# Interface substitutions in a minibinder against a bacterial transcriptional accessory protein

Target, transcriptional accessory protein: MEDDKRPKGQINIDLKEDIAQGIYSNLAIITHSSAEFVLDFVRVMPGVPKAEVKSRIILTPEHAKRFMNALKDNISKFESMHGQIKKTDDGGPMMPMNFGGPTAQA

Starting minibinder: SNLDDFTPEEIESLVEQIVEHARKQIKKYGGIASVVGDPLKDKDGNKYKLVIYENKDGSIFAELTITPKGSTTPIVKRYLLREN

Computed backbone of the complex, before any changes:
């Protein structure tokens, strides 16, 4: 009578707490071979003499391409909702204009 | 602010660490590397750009371009990552 019927073939996504905190990264070093892409995420800080790789992600070439496209799509959605992501160190072609628009943000 | 607070010496050390890491990875994987990040400035206002490239003969170099504040003449340093 005691039939041990556990779910079979079920895949669960579990996010453990030490992973959920995440890792801040402001630099990445990407290398690849024919078989894989390796993404090394680094945090660099003034006054800290060693820059450590905080996370390494390994993707197949096909998966790396899919990831790139998914990130691009997600960024496009972000920009449609919140405005274009700006580059702060490049003046770009955005010259001041006598446009008379709102000036509510600082 | 945070990325503008580097001393020139800290950026040079960081570049050397990036180059050495990339050199090891290229040797291990047999391919090429890229570096992704904002261009760096030190607290003296100098700007730094690092590019990794492969020549037709198969050699791989990193090229650091340093543009001093107020200068139009960049300083260029090259690092060998893989011989042909």
């Amino acid at each position: 009578m005691e039939d041990d019927k556990r779910p079979k073939g079920q895949i669960n996504i579990d996010l453990k707490e030490d992973i959920a905190q995440g890792i801040y990264s402001n630099l990445a070093i990407i290398t690849h071979s024919s078989a894989e892409f390796v993404l090394d995420f680094v945090r660099v800080m003034p006054g800290v003499p060693k820059a450590e790789v905080k996370s390494r992600i390994i993707l197949t070439p096909e998966h790396a391409k899919r990831f790139m496209n998914a990130l691009k799509d997600n960024i496009s959605k972000f920009e449609s909702m919140h405005g274009q992501i700006k580059k702060t160190d490049d003046g770009g072609p955005m010259m001041p204009m006598n446009f008379g628009g709102p000036t509510a943000q600082a | 602010s945070n990325l503008d607070d580097f001393t020139p010496e800290e950026i040079e050390s960081l570049v050397e660490q990036i180059v050495e890491h990339a050199r090891k990875q290229i040797k291990k994987y047999g391919g090429i590397a890229s570096v992704v990040g904002d261009p760096l400035k030190d607290k003296d206002g100098n700007k730094y750009k690092l590019v990794i490239y492969e020549n037709k003969d198969g050699s791989i170099f990193a090229e650091l371009t340093i543009t001093p504040k107020g200068s139009t003449t960049p300083i260029v340093k090259r690092y060998l990552l893989r011989e042909n």

All structures and binding effects were predicted rather than measured, and experiments might show otherwise.

## The first strand and the helix

There was reason to expect that G31L/I32L/V35K made binding much weaker than in the starting design, the first incumbent. These substitutions lay in the binder's first strand, where Ile32 had paired backbone to backbone with target His32. The variant could not be placed reliably on the target. Added bulk or charge may have disturbed the strand pairing.

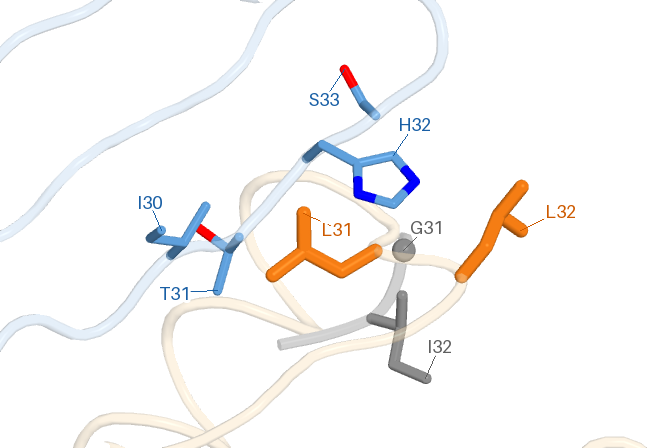
I32L and G31L, overlaid on the earlier pose, with old side chains gray, new ones orange, and target Ile30, Thr31, His32 and Ser33 blue. The close-ups each come from a single predicted structure, whose polar contacts are dashed; a bond that most other predictions lack is treated as absent in the text.

For the Q17I/H21N/Q25E variant, the interface was predicted to bind far worse. On the binder's helix, Gln17 had hydrogen-bonded to the backbone of target Pro49 and Ala51, His21 to target Asp40, and Gln25 to target Arg56. No dependable pose emerged. Isoleucine cannot form side-chain hydrogen bonds and asparagine is shorter than histidine, so this polar network was probably disrupted.

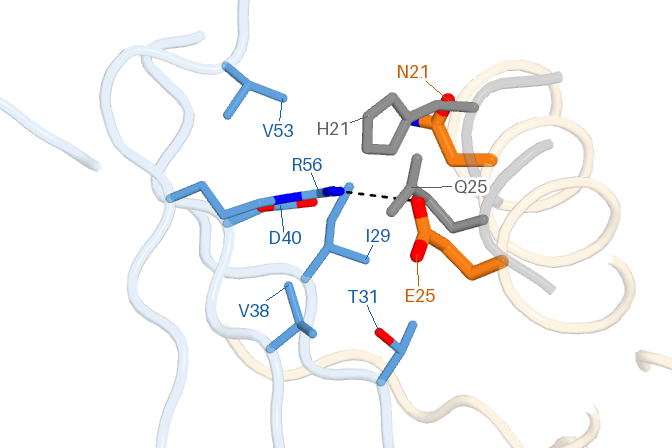
Q25E and H21N with target Ile29, Thr31, Asp40 and Arg56.

Where F6M/I32A/V36I was made, predicted affinity fell. Binder Phe6, in the N-terminal loop, had rested against target Val44, Met45 and Pro46, while binder Ile32 and Val36 had paired with target His32 and Ala28. The new pose was too uncertain to explain the loss, although alanine generally favors a strand less than isoleucine does.

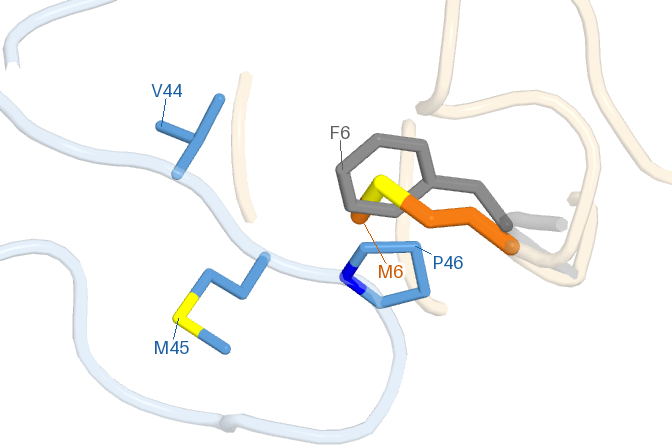
F6M, overlaid on the earlier pose, with target Val44, Met45 and Pro46.

## The sheet and the N-terminal loop

A33S/K49R seemed, in the model, to help binding. Binder Ala33 had only grazed the target, whereas serine hydrogen-bonded to target Thr31, against which binder Tyr29 now also packed. Arg49, on the binder's third strand, just reached target Asp90. A hydroxyl reinforcing the strand pairing was a plausible cause, but neither substitution was tested alone. This design became the incumbent.

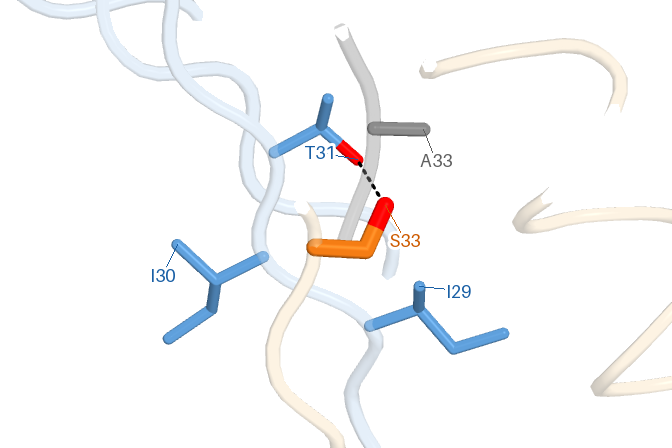
A33S with target Ile29, Ile30 and Thr31.

Computed binding after F6M/D38L/T67L improved. On the binder's fourth strand, Leu67 made a nonpolar contact with target Met94 that threonine had lacked, and binder Leu38 brushed target Leu27. Binder Met6 kept target Val44 and Pro46 but not Met45. Binder Leu3 joined this patch as Asp5 left it, and binder Gly31 gained a backbone hydrogen bond to target His32. Broader hydrophobic coverage may have helped, and all three substitutions were carried forward.

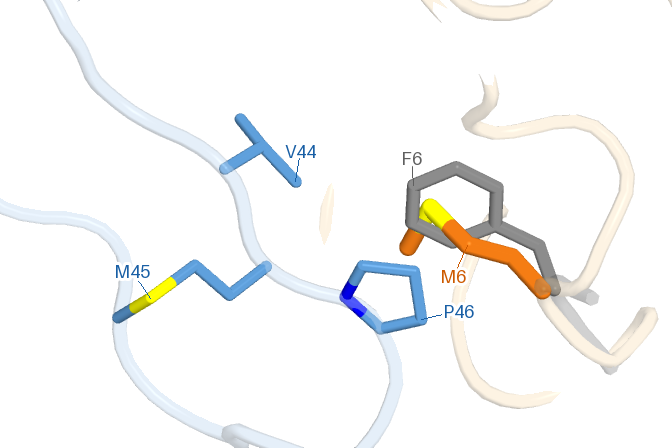
F6M with target Val44, Met45 and Pro46.

There was reason to expect that L3I/S34G made binding much weaker. Binder Ile3 stayed against target Asn26 and Val44 but lost Pro46, and binder Gly34 lacked serine's backbone hydrogen bond to target Ile30. The binder shifted so that its Val35 paired with Ile30 instead, and hydrogen bonds to target His32, Ala51 and Arg56 were lost. Glycine's flexibility may have let the strand slip out of register.

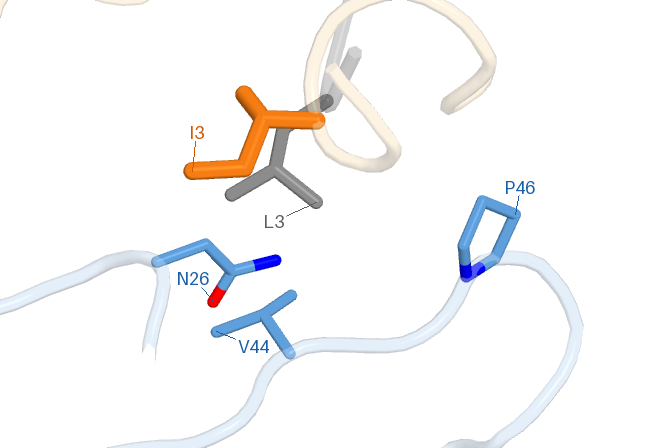
L3I with target Asn26, Val44 and Pro46.

## The end of the helix and the sheet

For the K28L variant, the interface was predicted to bind about as well as before. Lys28, on the binder's helix, had placed a positive charge near target Arg56, and leucine removed it without making a lasting contact. The apparent repulsion probably cost little, perhaps because a flexible lysine can turn toward solvent. The incumbent was retained.

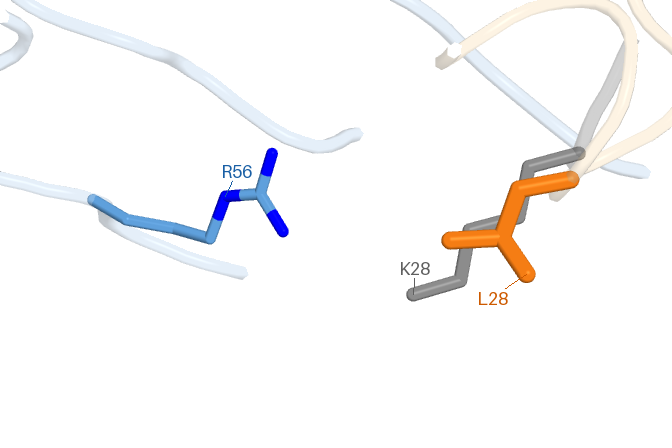
K28L with target Arg56.

Where V36L/L67T was made, modelled affinity dropped. Binder Leu36 kept the backbone hydrogen bond to target Ala28 and also packed against it, while the return to threonine at binder position 67 removed a contact with target Met94. Either that loss or the replacement of a β-branched, strand-favoring valine could have been responsible.

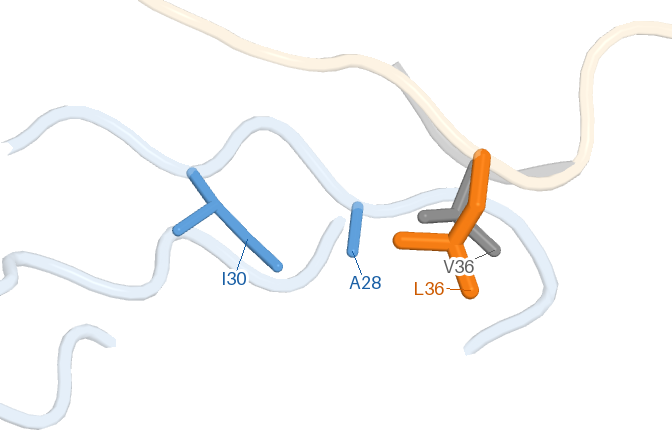
V36L with target Ala28 and Ile30.

L40V appeared to help predicted binding. Leu40, on the binder's second strand, had lain against target Thr88 and Asp90, whereas valine made no persistent contact. Elsewhere, binder Val36 gained packing with target Ala28 and binder Pro39 with target Asp90, while binder Leu3 left target Pro46. The benefit was therefore presumably indirect, with the smaller, β-branched residue perhaps helping its neighbors settle. This design became the incumbent.

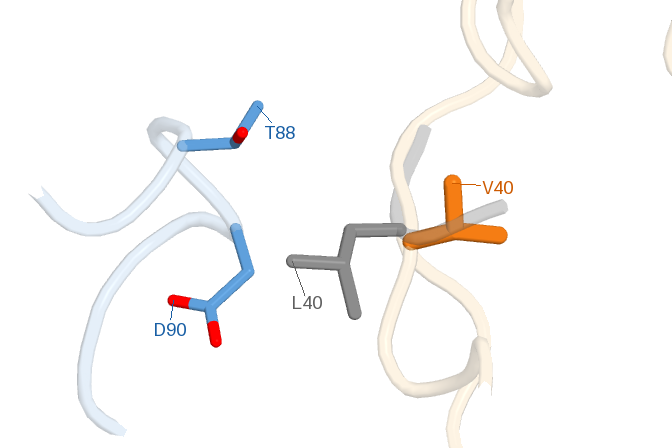
L40V with target Thr88 and Asp90.

## The helix face and the periphery

Predicted binding after E10G/Q17E/H21K deteriorated sharply. The replaced helix residues had hydrogen-bonded to the backbone of target Gly47, Pro49 and Ala51 and to target Asp40, and their replacements did not. Binder Tyr29 also lost its bond to target Arg56, and new contacts, including one from binder Gln25 to target Asp40, did not compensate. Charged glutamate lacks glutamine's hydrogen-bond donor, lysine lacks the ring that had covered target Ile29, and glycine destabilizes helices, so each may have contributed.

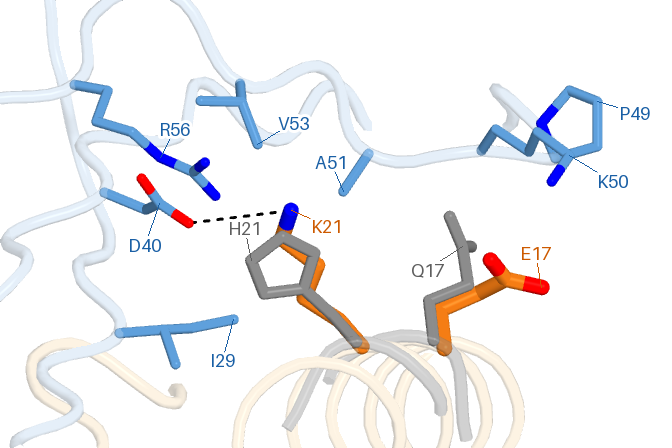
H21K and Q17E with target Ile29, Asp40, Pro49 and Ala51.

There was reason to expect that E10I/K41I/E63A made binding neither stronger nor weaker. Binder Ile10 packed against target Gly47 in place of a hydrogen bond, and binder Ile41 traded a salt bridge with target Asp89 for contact with target Thr88. Binder position 63 made no stable contact either way. These polar interactions seemed replaceable, although gains and losses may have cancelled. The substitutions were not kept.

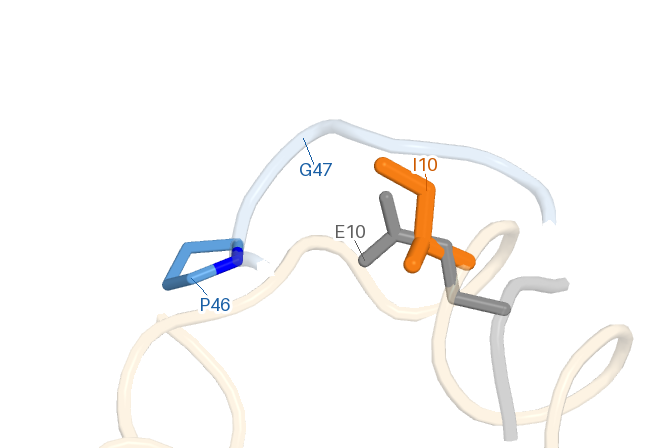
E10I with target Pro46 and Gly47.

For the P74E variant, the modelled interface bound much like the incumbent's. Pro74, in a binder loop, had rested on target Met95, whereas glutamate only skimmed target Pro93, Met94 and Met95. Binder Pro39 and Lys47 also lost contact with target Asp90 and Met94, respectively. This suggested that these contacts with the target's C-terminal region contributed little, and the incumbent stood.

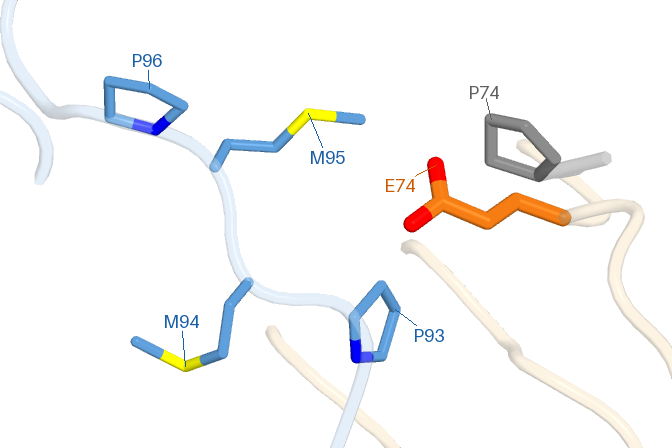
P74E with target Pro93, Met94, Met95 and Pro96.

## The paired strand and surrounding loops

Where G30N/V35Y was made, predicted affinity fell steeply. Binder Gly30, which links the helix to the first strand, had lightly touched target His32. Asparagine lost that contact, and binder Tyr35 made only glancing contacts despite its size. Hydrogen bonds from binder Tyr29, Ile32 and Ser33 to target Arg56, His32 and Thr31, respectively, disappeared. An altered turn or the bulky ring may have pried the strands apart.

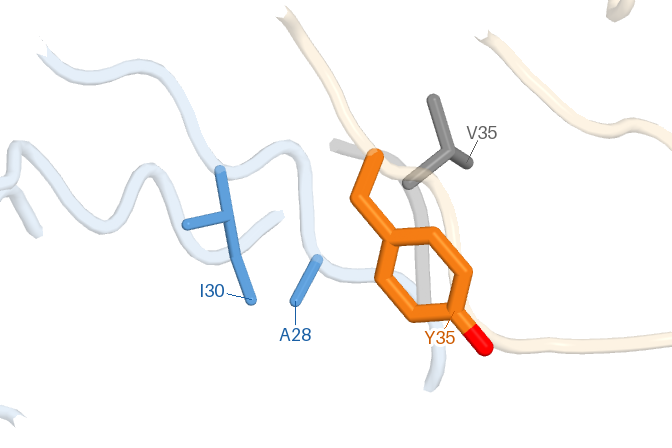
V35Y with target Ala28 and Ile30.

Y29K/G37A/K47F seemed to hurt computed binding severely. Binder Tyr29 had packed against target Thr31 and Val38 and hydrogen-bonded to target Arg56; lysine instead formed a salt bridge with target Glu36. Binder Ala37 lost a faint contact with target Asn26, and binder Phe47 lay against target Gly92 and Pro93 rather than Gly91 and Met94. The pose moved, and binder Gly31 no longer paired with target His32. Losing the tyrosine was a plausible cause, though it was not isolated.

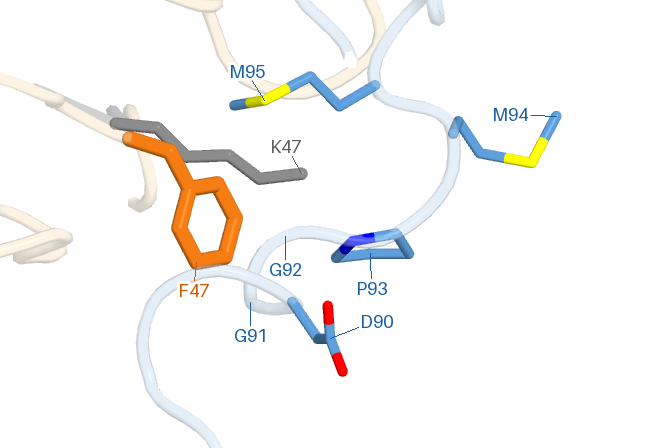
K47F with target residues Asp90 through Met95.

Modelled binding after S34A deteriorated. Binder Ala34 retained the backbone hydrogen bond to target Ile30, yet the binder shifted. Its Gly31 lost pairing with target His32 and its Val36 lost packing with target Ala28, and new contacts from binder Leu3 and Val40 did not make up the difference. Since only a hydroxyl had been removed, serine probably helped position the strand, although the contacts did not reveal how.

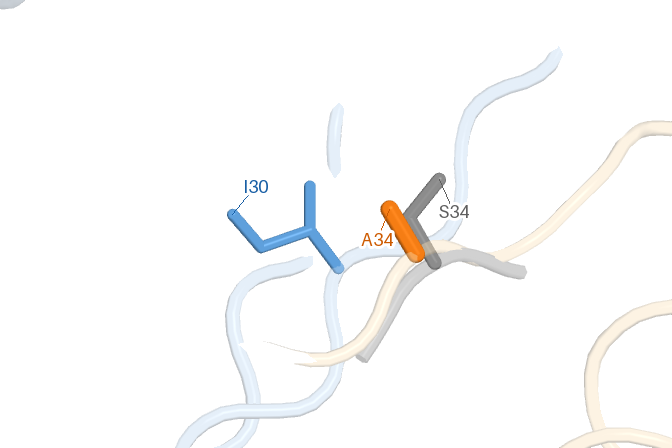
S34A with target Ile30.

There was reason to expect that I32V/L38F/R49Y left binding about unchanged. Binder Val32, β-branched like isoleucine, preserved the pairing with target His32, and binder Phe38 packed against target Leu27. Binder Tyr49 met target Gly92 and Pro93 instead of Met94, which also lost contact with binder Lys47 and Leu67. Packing around Met94 thus appeared exchangeable for other nonpolar contacts. The incumbent was kept.

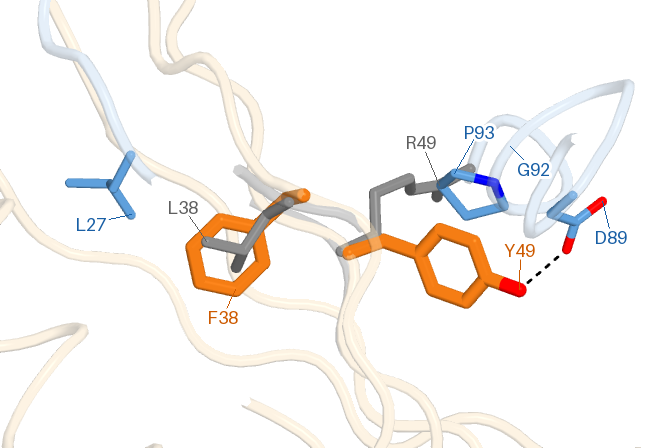
R49Y and L38F, with the old binder overlaid on the new pose, beside target Leu27, Asp89, Gly92 and Pro93.

For the M6F/K27E/S33G variant, the interface was predicted to bind far worse. Binder Phe6 regained target Met45, and binder position 27 still made no sustained contact, but binder Gly33 lost the hydrogen bond to target Thr31. The pose changed, separating binder Leu3 from target Val44 and breaking the bonds of binder Gln17 to target Pro49 and Ala51. Glycine may have loosened the strand, although the other substitutions could not be excluded.

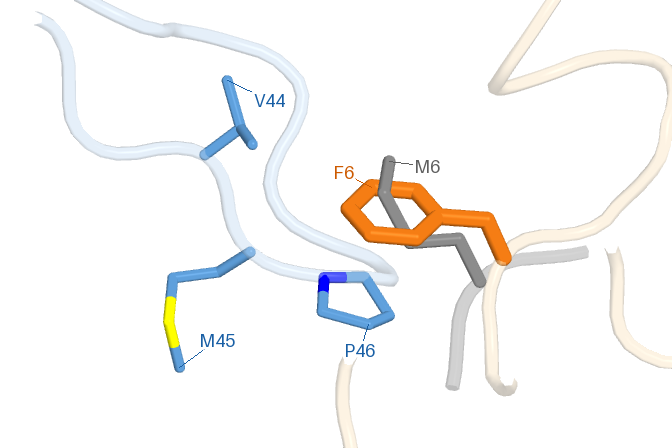
M6F with target Val44, Met45 and Pro46.

## The whole interface

The best design carried F6M/A33S/D38L/L40V/K49R/T67L and was predicted to bind far better than the starting design, with a confidently modelled interface.

Final sequence: SNLDDMTPEEIESLVEQIVEHARKQIKKYGGISSVVGLPVKDKDGNKYRLVIYENKDGSIFAELTILPKGSTTPIVKRYLLREN

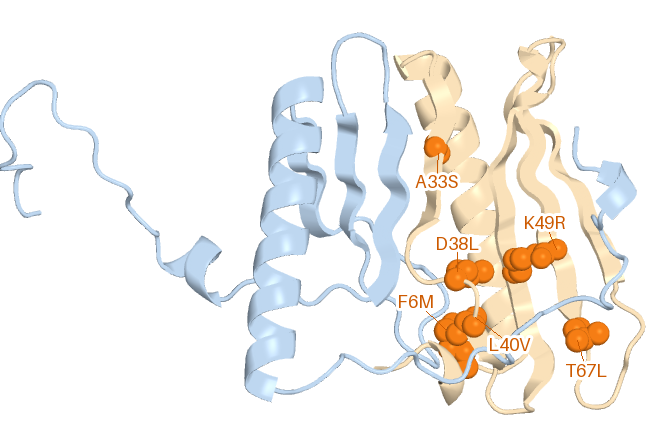
The final complex, with the target pale blue, the binder pale orange and side chains that differ from the start as orange spheres.

The predictions favored a binder whose residues 31 to 36 paired with the target strand from Ala28 to His32. Serine was preferred to alanine at binder position 34, and probably at 33, where it bonded to target Thr31. The better designs kept β-branched residues at binder positions 32, 35 and 36 and glycines at 30 and 31. Valine was favored over leucine at binder position 40 despite making no lasting contact.

Along the helix, the favored designs retained the amides of binder Gln17 and Gln25 and the polar rings of His21 and Tyr29, which engaged the target's Pro49 and Ala51 backbone, Asp40 and Arg56. Nonpolar binder Leu3, Met6, Leu14 and Ile18 together covered target Val44, Pro46, Leu27 and Ile29. Support for these positions came from contacts and combined substitutions only. Binder positions 28, 41 and 74 and the packing around target Met94 were more permissive.

The predictions disfavored designs with glycine at binder position 33 or 34, larger residues at 30, 31 and 35, or replacements for Tyr29 or for Gln17 and His21 together. New contacts elsewhere did not rescue predicted binding when the strand pairing or the helix's polar network came apart.